Client: One tryptophan, set in a loop, stands out in the site I want to bind on Peptidase M55 from Chloroflexota bacterium. Here are the sequences.
Target: MKILIAADMEGITGVVNWDQVTPGQSEYERFRRIMTGDVNAAVRGCFEAGASEVIVADGHNFANNILIEELDPRARLNCGTPSPFAMVQGIDTGVDGVVFVGYHARAGATDAILNHTWSSKSVMNLWLNDTLTGEIGLNASVAGDFNAPVLMISGDAAACAEAKALLGEVETAVVKRAAGGRHSAT
Starting minibinder: RRYRLQLYLRFNDEDYEITIELSDDDIIVTIRSDDDFDFRPDDDDDLDDEVEDFIFQLAPLLIFLRR

Modelled complex:
Amino acid sequence: MKILIAADMEGITGVVNWDQVTPGQSEYERFRRIMTGDVNAAVRGCFEAGASEVIVADGHNFANNILIEELDPRARLNCGTPSPFAMVQGIDTGVDGVVFVGYHARAGATDAILNHTWSSKSVMNLWLNDTLTGEIGLNASVAGDFNAPVLMISGDAAACAEAKALLGEVETAVVKRAAGGRHSAT
Amino acid sequence: RRYRLQLYLRFNDEDYEITIELSDDDIIVTIRSDDDFDFRPDDDDDLDDEVEDFIFQLAPLLIFLRR
Repeated sequence: MKILIAADMEGITGVVNWDQVTPGQSEYERFRRIMTGDVNAAVRGCFEAGASEVIVADGHNFANNILIEELDPRARLNCGTPSPFAMVQGIDTGVDGVVFVGYHARAGATDAILNHTWSSKSVMNLWLNDTLTGEIGLNASVAGDFNAPVLMISGDAAACAEAKALLGEVETAVVKRAAGGRHSAT
Repeated sequence: RRYRLQLYLRFNDEDYEITIELSDDDIIVTIRSDDDFDFRPDDDDDLDDEVEDFIFQLAPLLIFLRR
């Protein structure tokens, strides 16, 4: 069983604002480590569940966020841009299932942390075949074209709810919740 | 397979409606501006550079949506 972990950064444990996921900002390097830690937990979970091969696709920004020196050495890493399949690079290699790690809800979602679709400033809404969606729906559609179901998602409550609504049977790991819009920093 | 991607974008207080239709060998891009509901396809030369750059950044996604 070959699993693709499609990783994003906005939905990673402890991420609540843009400074934590923006290169050059003071918190960014710390949250690269936390992102790599969340990915490593997913890698271990995949192998414990009987995976024989795990590919990780770094899907945030320029795809260079995961710390290769700290990534579980059993996993292969797809990083850097451009790539033919972007956030799901590796999907064309005979993947049996996909795991979304650190995902976020679509542009226009309510009660969501850092929700957006591709650009937080420019994309207001996106529809795929008349279905209002975001990166969850788009990446799941690409994976479905390769006969690779999305097995699990981790992110905030809004992202997990969006995945359940779009995909039905998907395992969720809610790592955070928004409080009246954005997650409040206390 | 056929995909229809529709986007509602906002650049510099202007709204754009972009429709991308993907079929076997074709990609068709239609762009509408909010400040002019009279769609004018030959006005692509007047398209804001930021919008054009954003559309070109979508090219990798368009490739795998065609599959």
What surrounds that tryptophan?

Consultant: It is W118, and the binder's L7, F54, L58 and L61 all lean on it. The binder's first strand, around residues 3 to 11, pairs with the target strand running through W127. Its long helix, around 50 to 65, covers W118 and reaches toward the target's F85 and V142. Every structure and every verdict here is a computed prediction; no experiment backs any of them.

Client: The first mutant is Q6I + Y8R + F64L. On the strand, Q6 pairs through its backbone with W127 and rests on it, while Y8 pairs with M124 and N125 and touches W127. On the helix, F64 packs against F85 and V142. What happens?

Consultant: It scores far above the starting design and becomes the reference. I6 and R8 keep the strand pairing, and R8 adds a hydrogen bond to N125. L64 now meets V142, D145 and F146. Isoleucine probably suits W127 better than a polar glutamine, but the three swaps can't be separated.

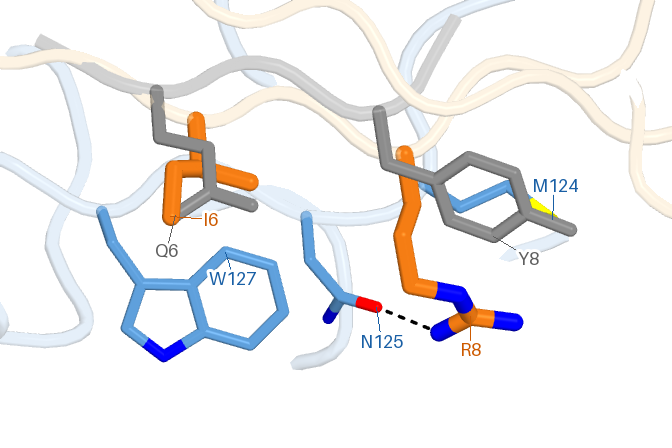
Q6I and Y8R on the binder strand, beside the target's M124, N125 and W127. Each close-up shows one of several predicted models, with close polar atoms joined by dashes; a bond that most other predictions lack is treated as absent in the text.

Client: Next, E50N + P60M, both on the helix. E50 hydrogen-bonds to S122, and P60 packs on F85 and V142.

Consultant: This mutant is far less likely to bind, by the model, so the reference stands. Neither N50 nor M60 holds a steady target contact, and nearby I63 loses P84 and F85. The likely cause is this loosened helix contact, though either swap could have started it.

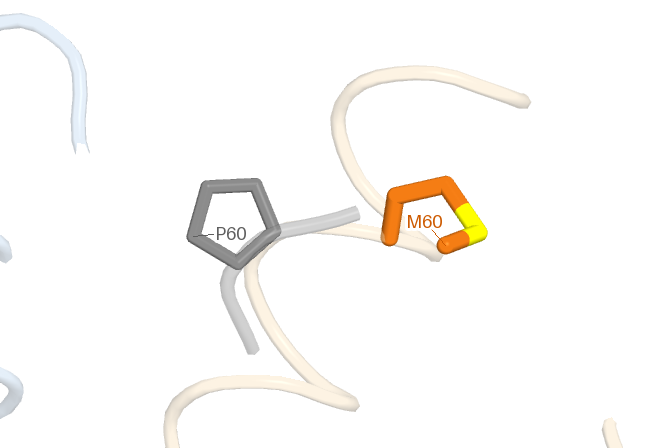
P60M, with the old binder laid onto the new pose and no target residue close enough to be drawn.

Client: Then L58M + R67N. L58 sits on W118 from the helix. R67, in the loop after it, forms a salt bridge with D145, hydrogen-bonds to that residue's backbone and packs on F146.

Consultant: Predicted affinity is far lower, and the reference is kept. M58 still covers W118, but N67 has no steady contact. Asparagine carries no charge to pair with D145, which is the likelier reason for the drop.

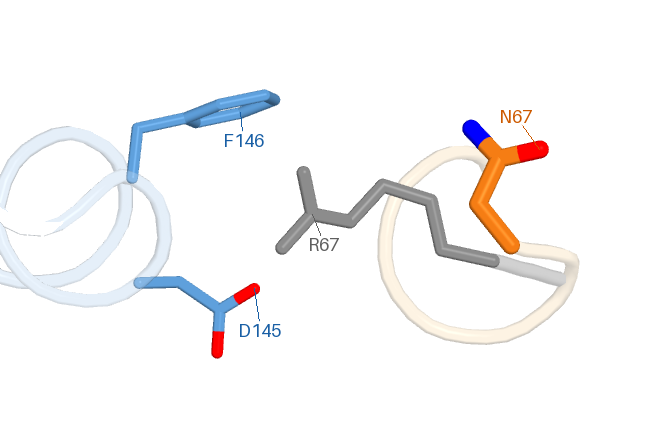
R67N near the target's D145 and F146.

Client: What about R8W + R67L? R8 has its strand pairing, its packing on M124 and W127 and its hydrogen bond to N125; R67 has D145 and F146.

Consultant: It is expected to be a much weaker binder and is dropped. W8 stays paired and packs on M124, N125 and W127, but L67 only grazes D145. Leucine can't replace arginine's charge there, though the loss of R8's hydrogen bond may matter too.

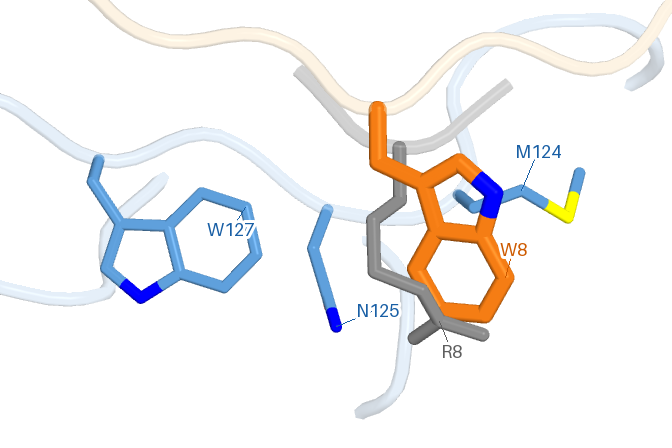
R8W against the target's M124, N125 and W127.

Client: Now R4L + L64R. R4, on the strand, bonds to N129 through its backbone. L64, on the helix, packs on V142, D145 and F146.

Consultant: The model predicts that this pair greatly diminishes binding, so the reference is unchanged. L4 keeps the backbone bonds. R64 gains a salt bridge with D145 but gives up V142, while R67 loses its own salt bridge with D145. The new charge probably competes for a partner already in use.

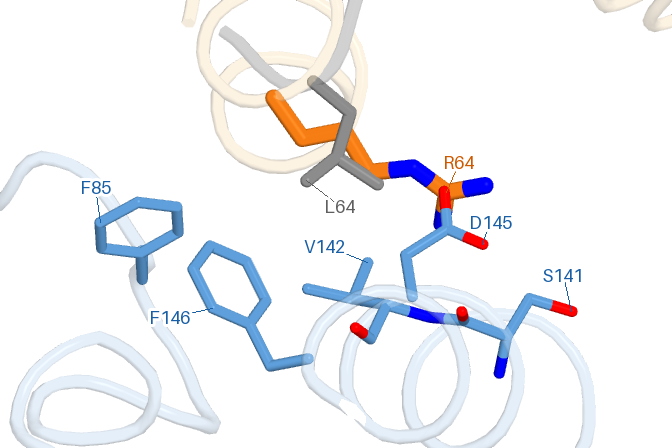
L64R among the target's F85, S141, V142, D145 and F146.

Client: Y3N + R4Y + F54M comes next. Y3 lies on L128, R4 has its backbone bonds to N129, and F54 reaches W118, S119 and V123 from the helix.

Consultant: Far below the reference, by the model, and not carried forward. N3 turns to N129, and Y4 adds a hydrogen bond to D130, yet M54 keeps only V123. Losing aromatic bulk at 3 and 54 may outweigh those polar gains, but the swaps can't be told apart.

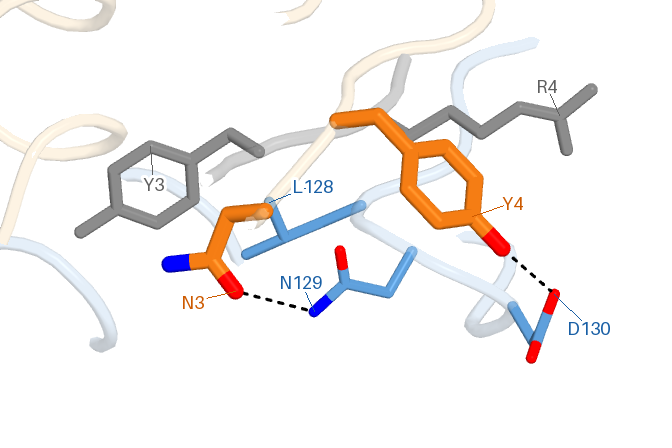
Y3N and R4Y beside the target's L128, N129 and D130.

Client: And L9V + Q57R? L9 is on the strand, against V123; Q57 is on the helix, against W118.

Consultant: This mutant scores above the reference and replaces it. V9 now rests on S122, L7 picks up V123, and R57 stays on W118. Arginine's positive charge may sit well against an aromatic ring, but the contacts don't show which swap helps.

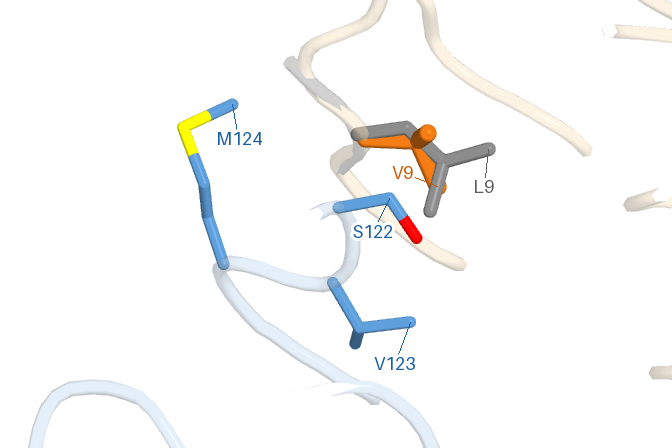
L9V near the target's S122, V123 and M124.

Client: On that new reference, try E50D + P60V. E50 bonds to S122, and P60 packs on F85 and V142.

Consultant: It is much less likely to bind, by the model, and the reference holds. The whole pose shifts, leaving D50 and V60 without steady contacts. Aspartate keeps the charge but is shorter than glutamate, which may be why S122 is lost.

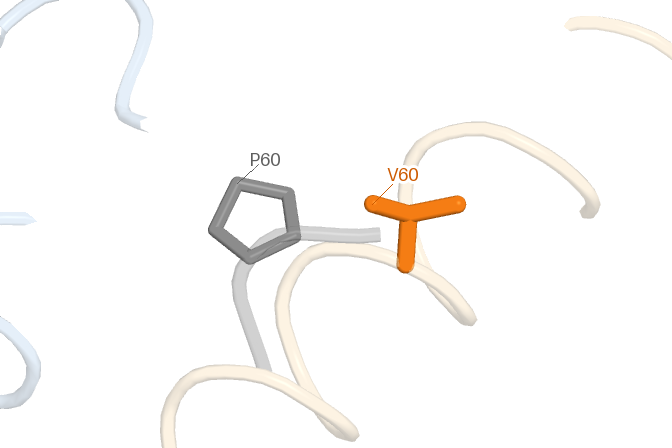
P60V, with the old binder laid onto the new pose and no target residue close enough to be drawn.

Client: Y3T + F56Y: Y3 packs on L128 from the strand, and F56 on P82 from the helix.

Consultant: Predicted affinity falls far below the reference, which stays. Y56 still packs on P82, whereas T3 hardly reaches L128 or N129. Threonine is probably too small to cover L128. E50 also loses S122, and R67 its hydrogen bond to the backbone of D145.

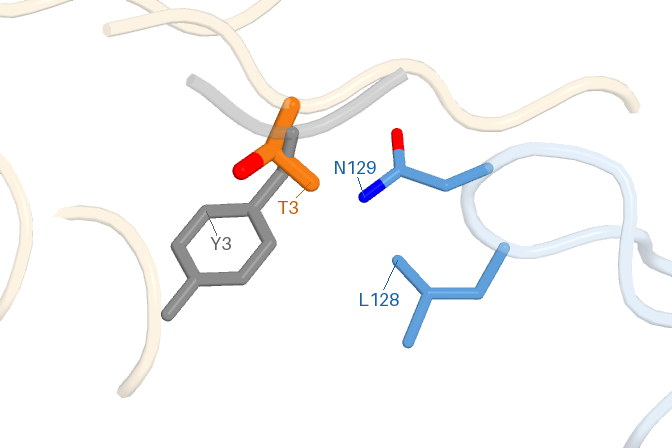
Y3T beside the target's L128 and N129.

Client: I6F + F54D changes a strand residue paired with W127 and resting on it, and a helix residue packed on W118 and V123.

Consultant: The model expects a far weaker binder, so this one is set aside. F6 keeps both its pairing and its packing. D54 has no steady contact, and a small, charged side chain is a poor match for W118 and V123. That makes F54D the likelier culprit.

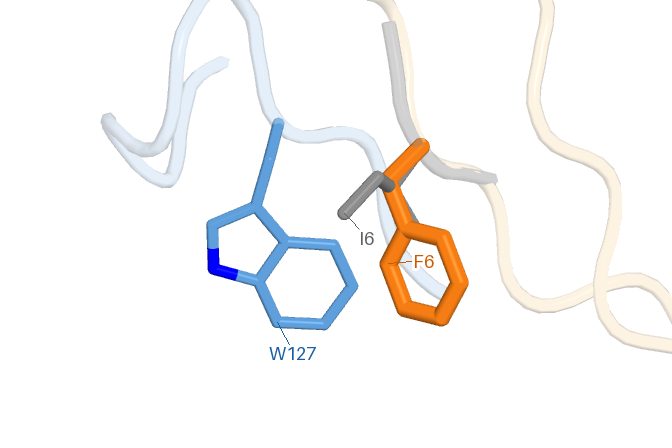
I6F against the target's W127.

Client: Y3T returns, this time in Y3T + R67H. Y3 covers L128; R67 has its salt bridge and hydrogen bond to D145, plus F146.

Consultant: Binding is predicted to be strongly diminished, and the reference remains. T3 again hardly meets L128, and H67 only brushes D145. Histidine is a less dependable positive charge than arginine, so both anchors probably weaken.

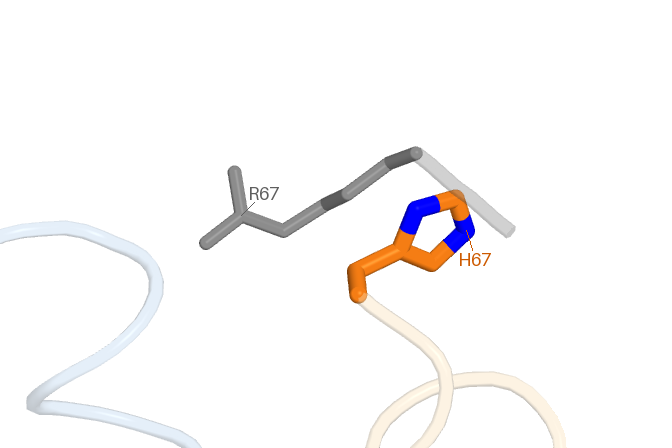
R67H, with the old binder laid onto the new pose and no target residue close enough to be drawn.

Client: How does D15I + F54Y + L65F do? D15, on the second strand, touches M124; F54 packs on W118 and V123; L65, on the helix, has no steady contact.

Consultant: It scores below the reference, plainly but not drastically, and is not adopted. I15 still touches M124, F65 still has no steady contact, and Y54 keeps its packing while adding a hydrogen bond to S122. L64 loses V142, which may contribute, but the contacts don't fully explain the drop.

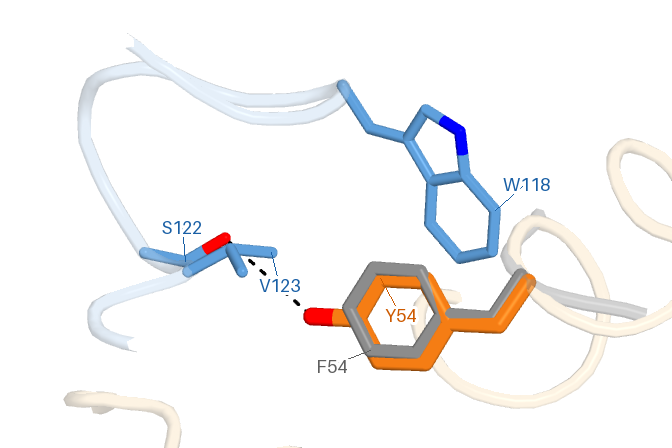
F54Y, made with D15I and L65F, near the target's W118, S122 and V123.

Client: V9S + R10Y + F54W? V9 rests on S122, R10 pairs with S122 through its backbone and packs on M124, and F54 has W118 and V123.

Consultant: By the model, this mutant is far less likely to bind, and the reference is retained. The prediction settles on no trustworthy arrangement, so there are no new contacts to interpret and no swap to blame.

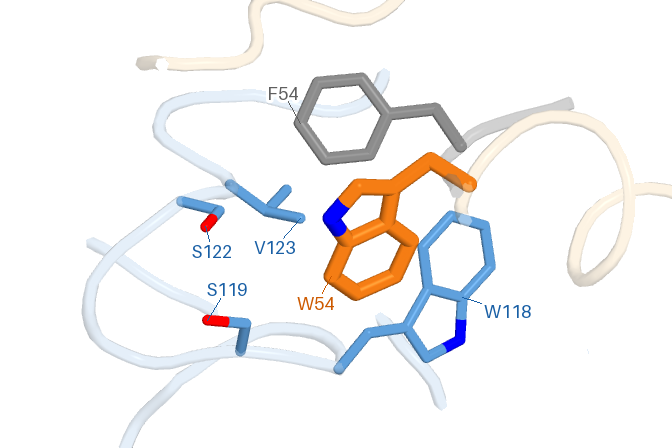
F54W near the target's W118, S119, S122 and V123.

Client: Take F54Y + L65F without the change at D15. F54 packs on W118 and V123, and L65 has no steady contact.

Consultant: It is predicted to be a weaker binder, again by a plain margin, so the reference stays. Y54 makes the same contacts as before, including the hydrogen bond to S122, and L64 again loses V142. D15I therefore isn't needed for the drop, but the contacts don't say which of these two swaps causes it.

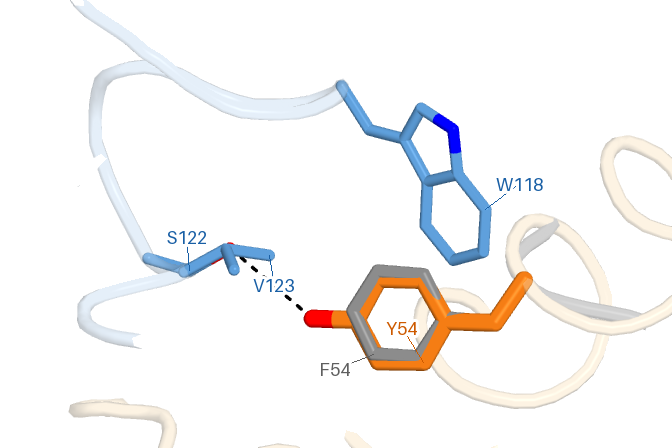
F54Y, made with L65F alone, near the target's W118, S122 and V123.

Client: L7H + R10W + L61Y: L7 packs on W118, V123 and L126, R10 pairs with S122 and packs on M124, and L61 lightly touches L128, L138 and V142.

Consultant: Far below the reference, which is kept. The model can't place this binder with confidence, so its contacts go unread. Polar histidine is a doubtful fit among W118, V123 and L126, but the other swaps may share the blame.

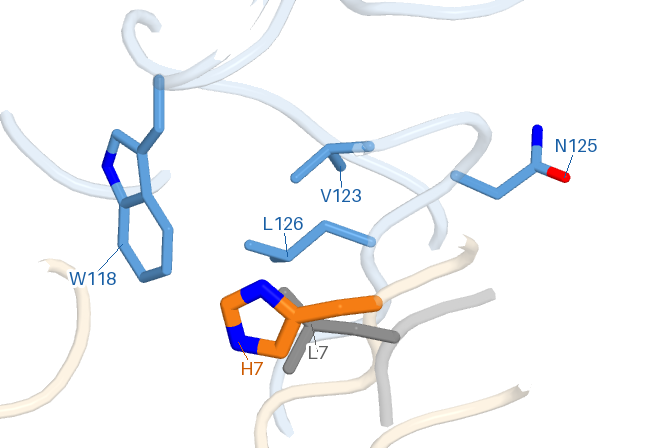
L7H, with the variant laid onto the earlier design's pose, beside the target's W118, V123, N125 and L126.

Client: And R2E + L7F + E50Q? R2, in the starting loop, just grazes N129; L7 has W118, V123 and L126; E50 bonds to S122.

Consultant: Predicted affinity is much lower, and the reference is not replaced. E2 still grazes N129, F7 loses V123, and Q50 loses S122. Glutamine is about glutamate's size but uncharged, so the charge at 50 may matter.

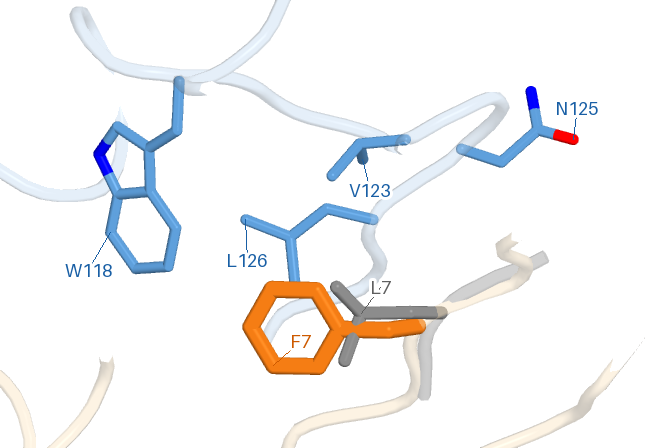
L7F near the target's W118, V123, N125 and L126.

Client: So which design finishes best?

Consultant: The one carrying Q6I + Y8R + F64L + L9V + Q57R, predicted to be a far stronger binder than the start.
Final design: RRYRLILRVRFNDEDYEITIELSDDDIIVTIRSDDDFDFRPDDDDDLDDEVEDFIFRLAPLLILLRR

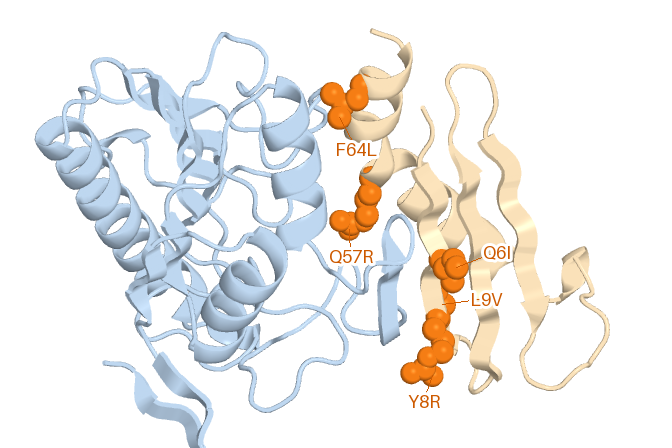
The whole final complex, with the target in pale blue, the binder in pale orange and the side chains that differ from the start as orange spheres.

Client: What does this target want from a binder?

Consultant: The predictions favor a strand paired along S122 to N129, with a greasy helix over W118. On the strand, they favor tyrosine at 3 to cover L128, isoleucine at 6 on W127, leucine at 7 among W118, V123 and L126, and arginine at 8 near N125. Valine at 9 belongs to the best design, though its own share is unproven.

On the helix, phenylalanine at 54 is the safest choice: methionine, aspartate, tryptophan and tyrosine all appear in weaker mutants, with the tyrosine ones falling least. Glutamate at 50, proline at 60 and leucine at 64 are also worth keeping, and arginine at 57 is compatible with W118. In the loop after the helix, arginine at 67 answers D145; asparagine, leucine and histidine there all come with large predicted losses.

Avoid small or polar side chains where L128 or W118 needs covering, and avoid a second positive charge crowding D145. Hold these lessons loosely, because the swaps always came in groups and no position was tested alone.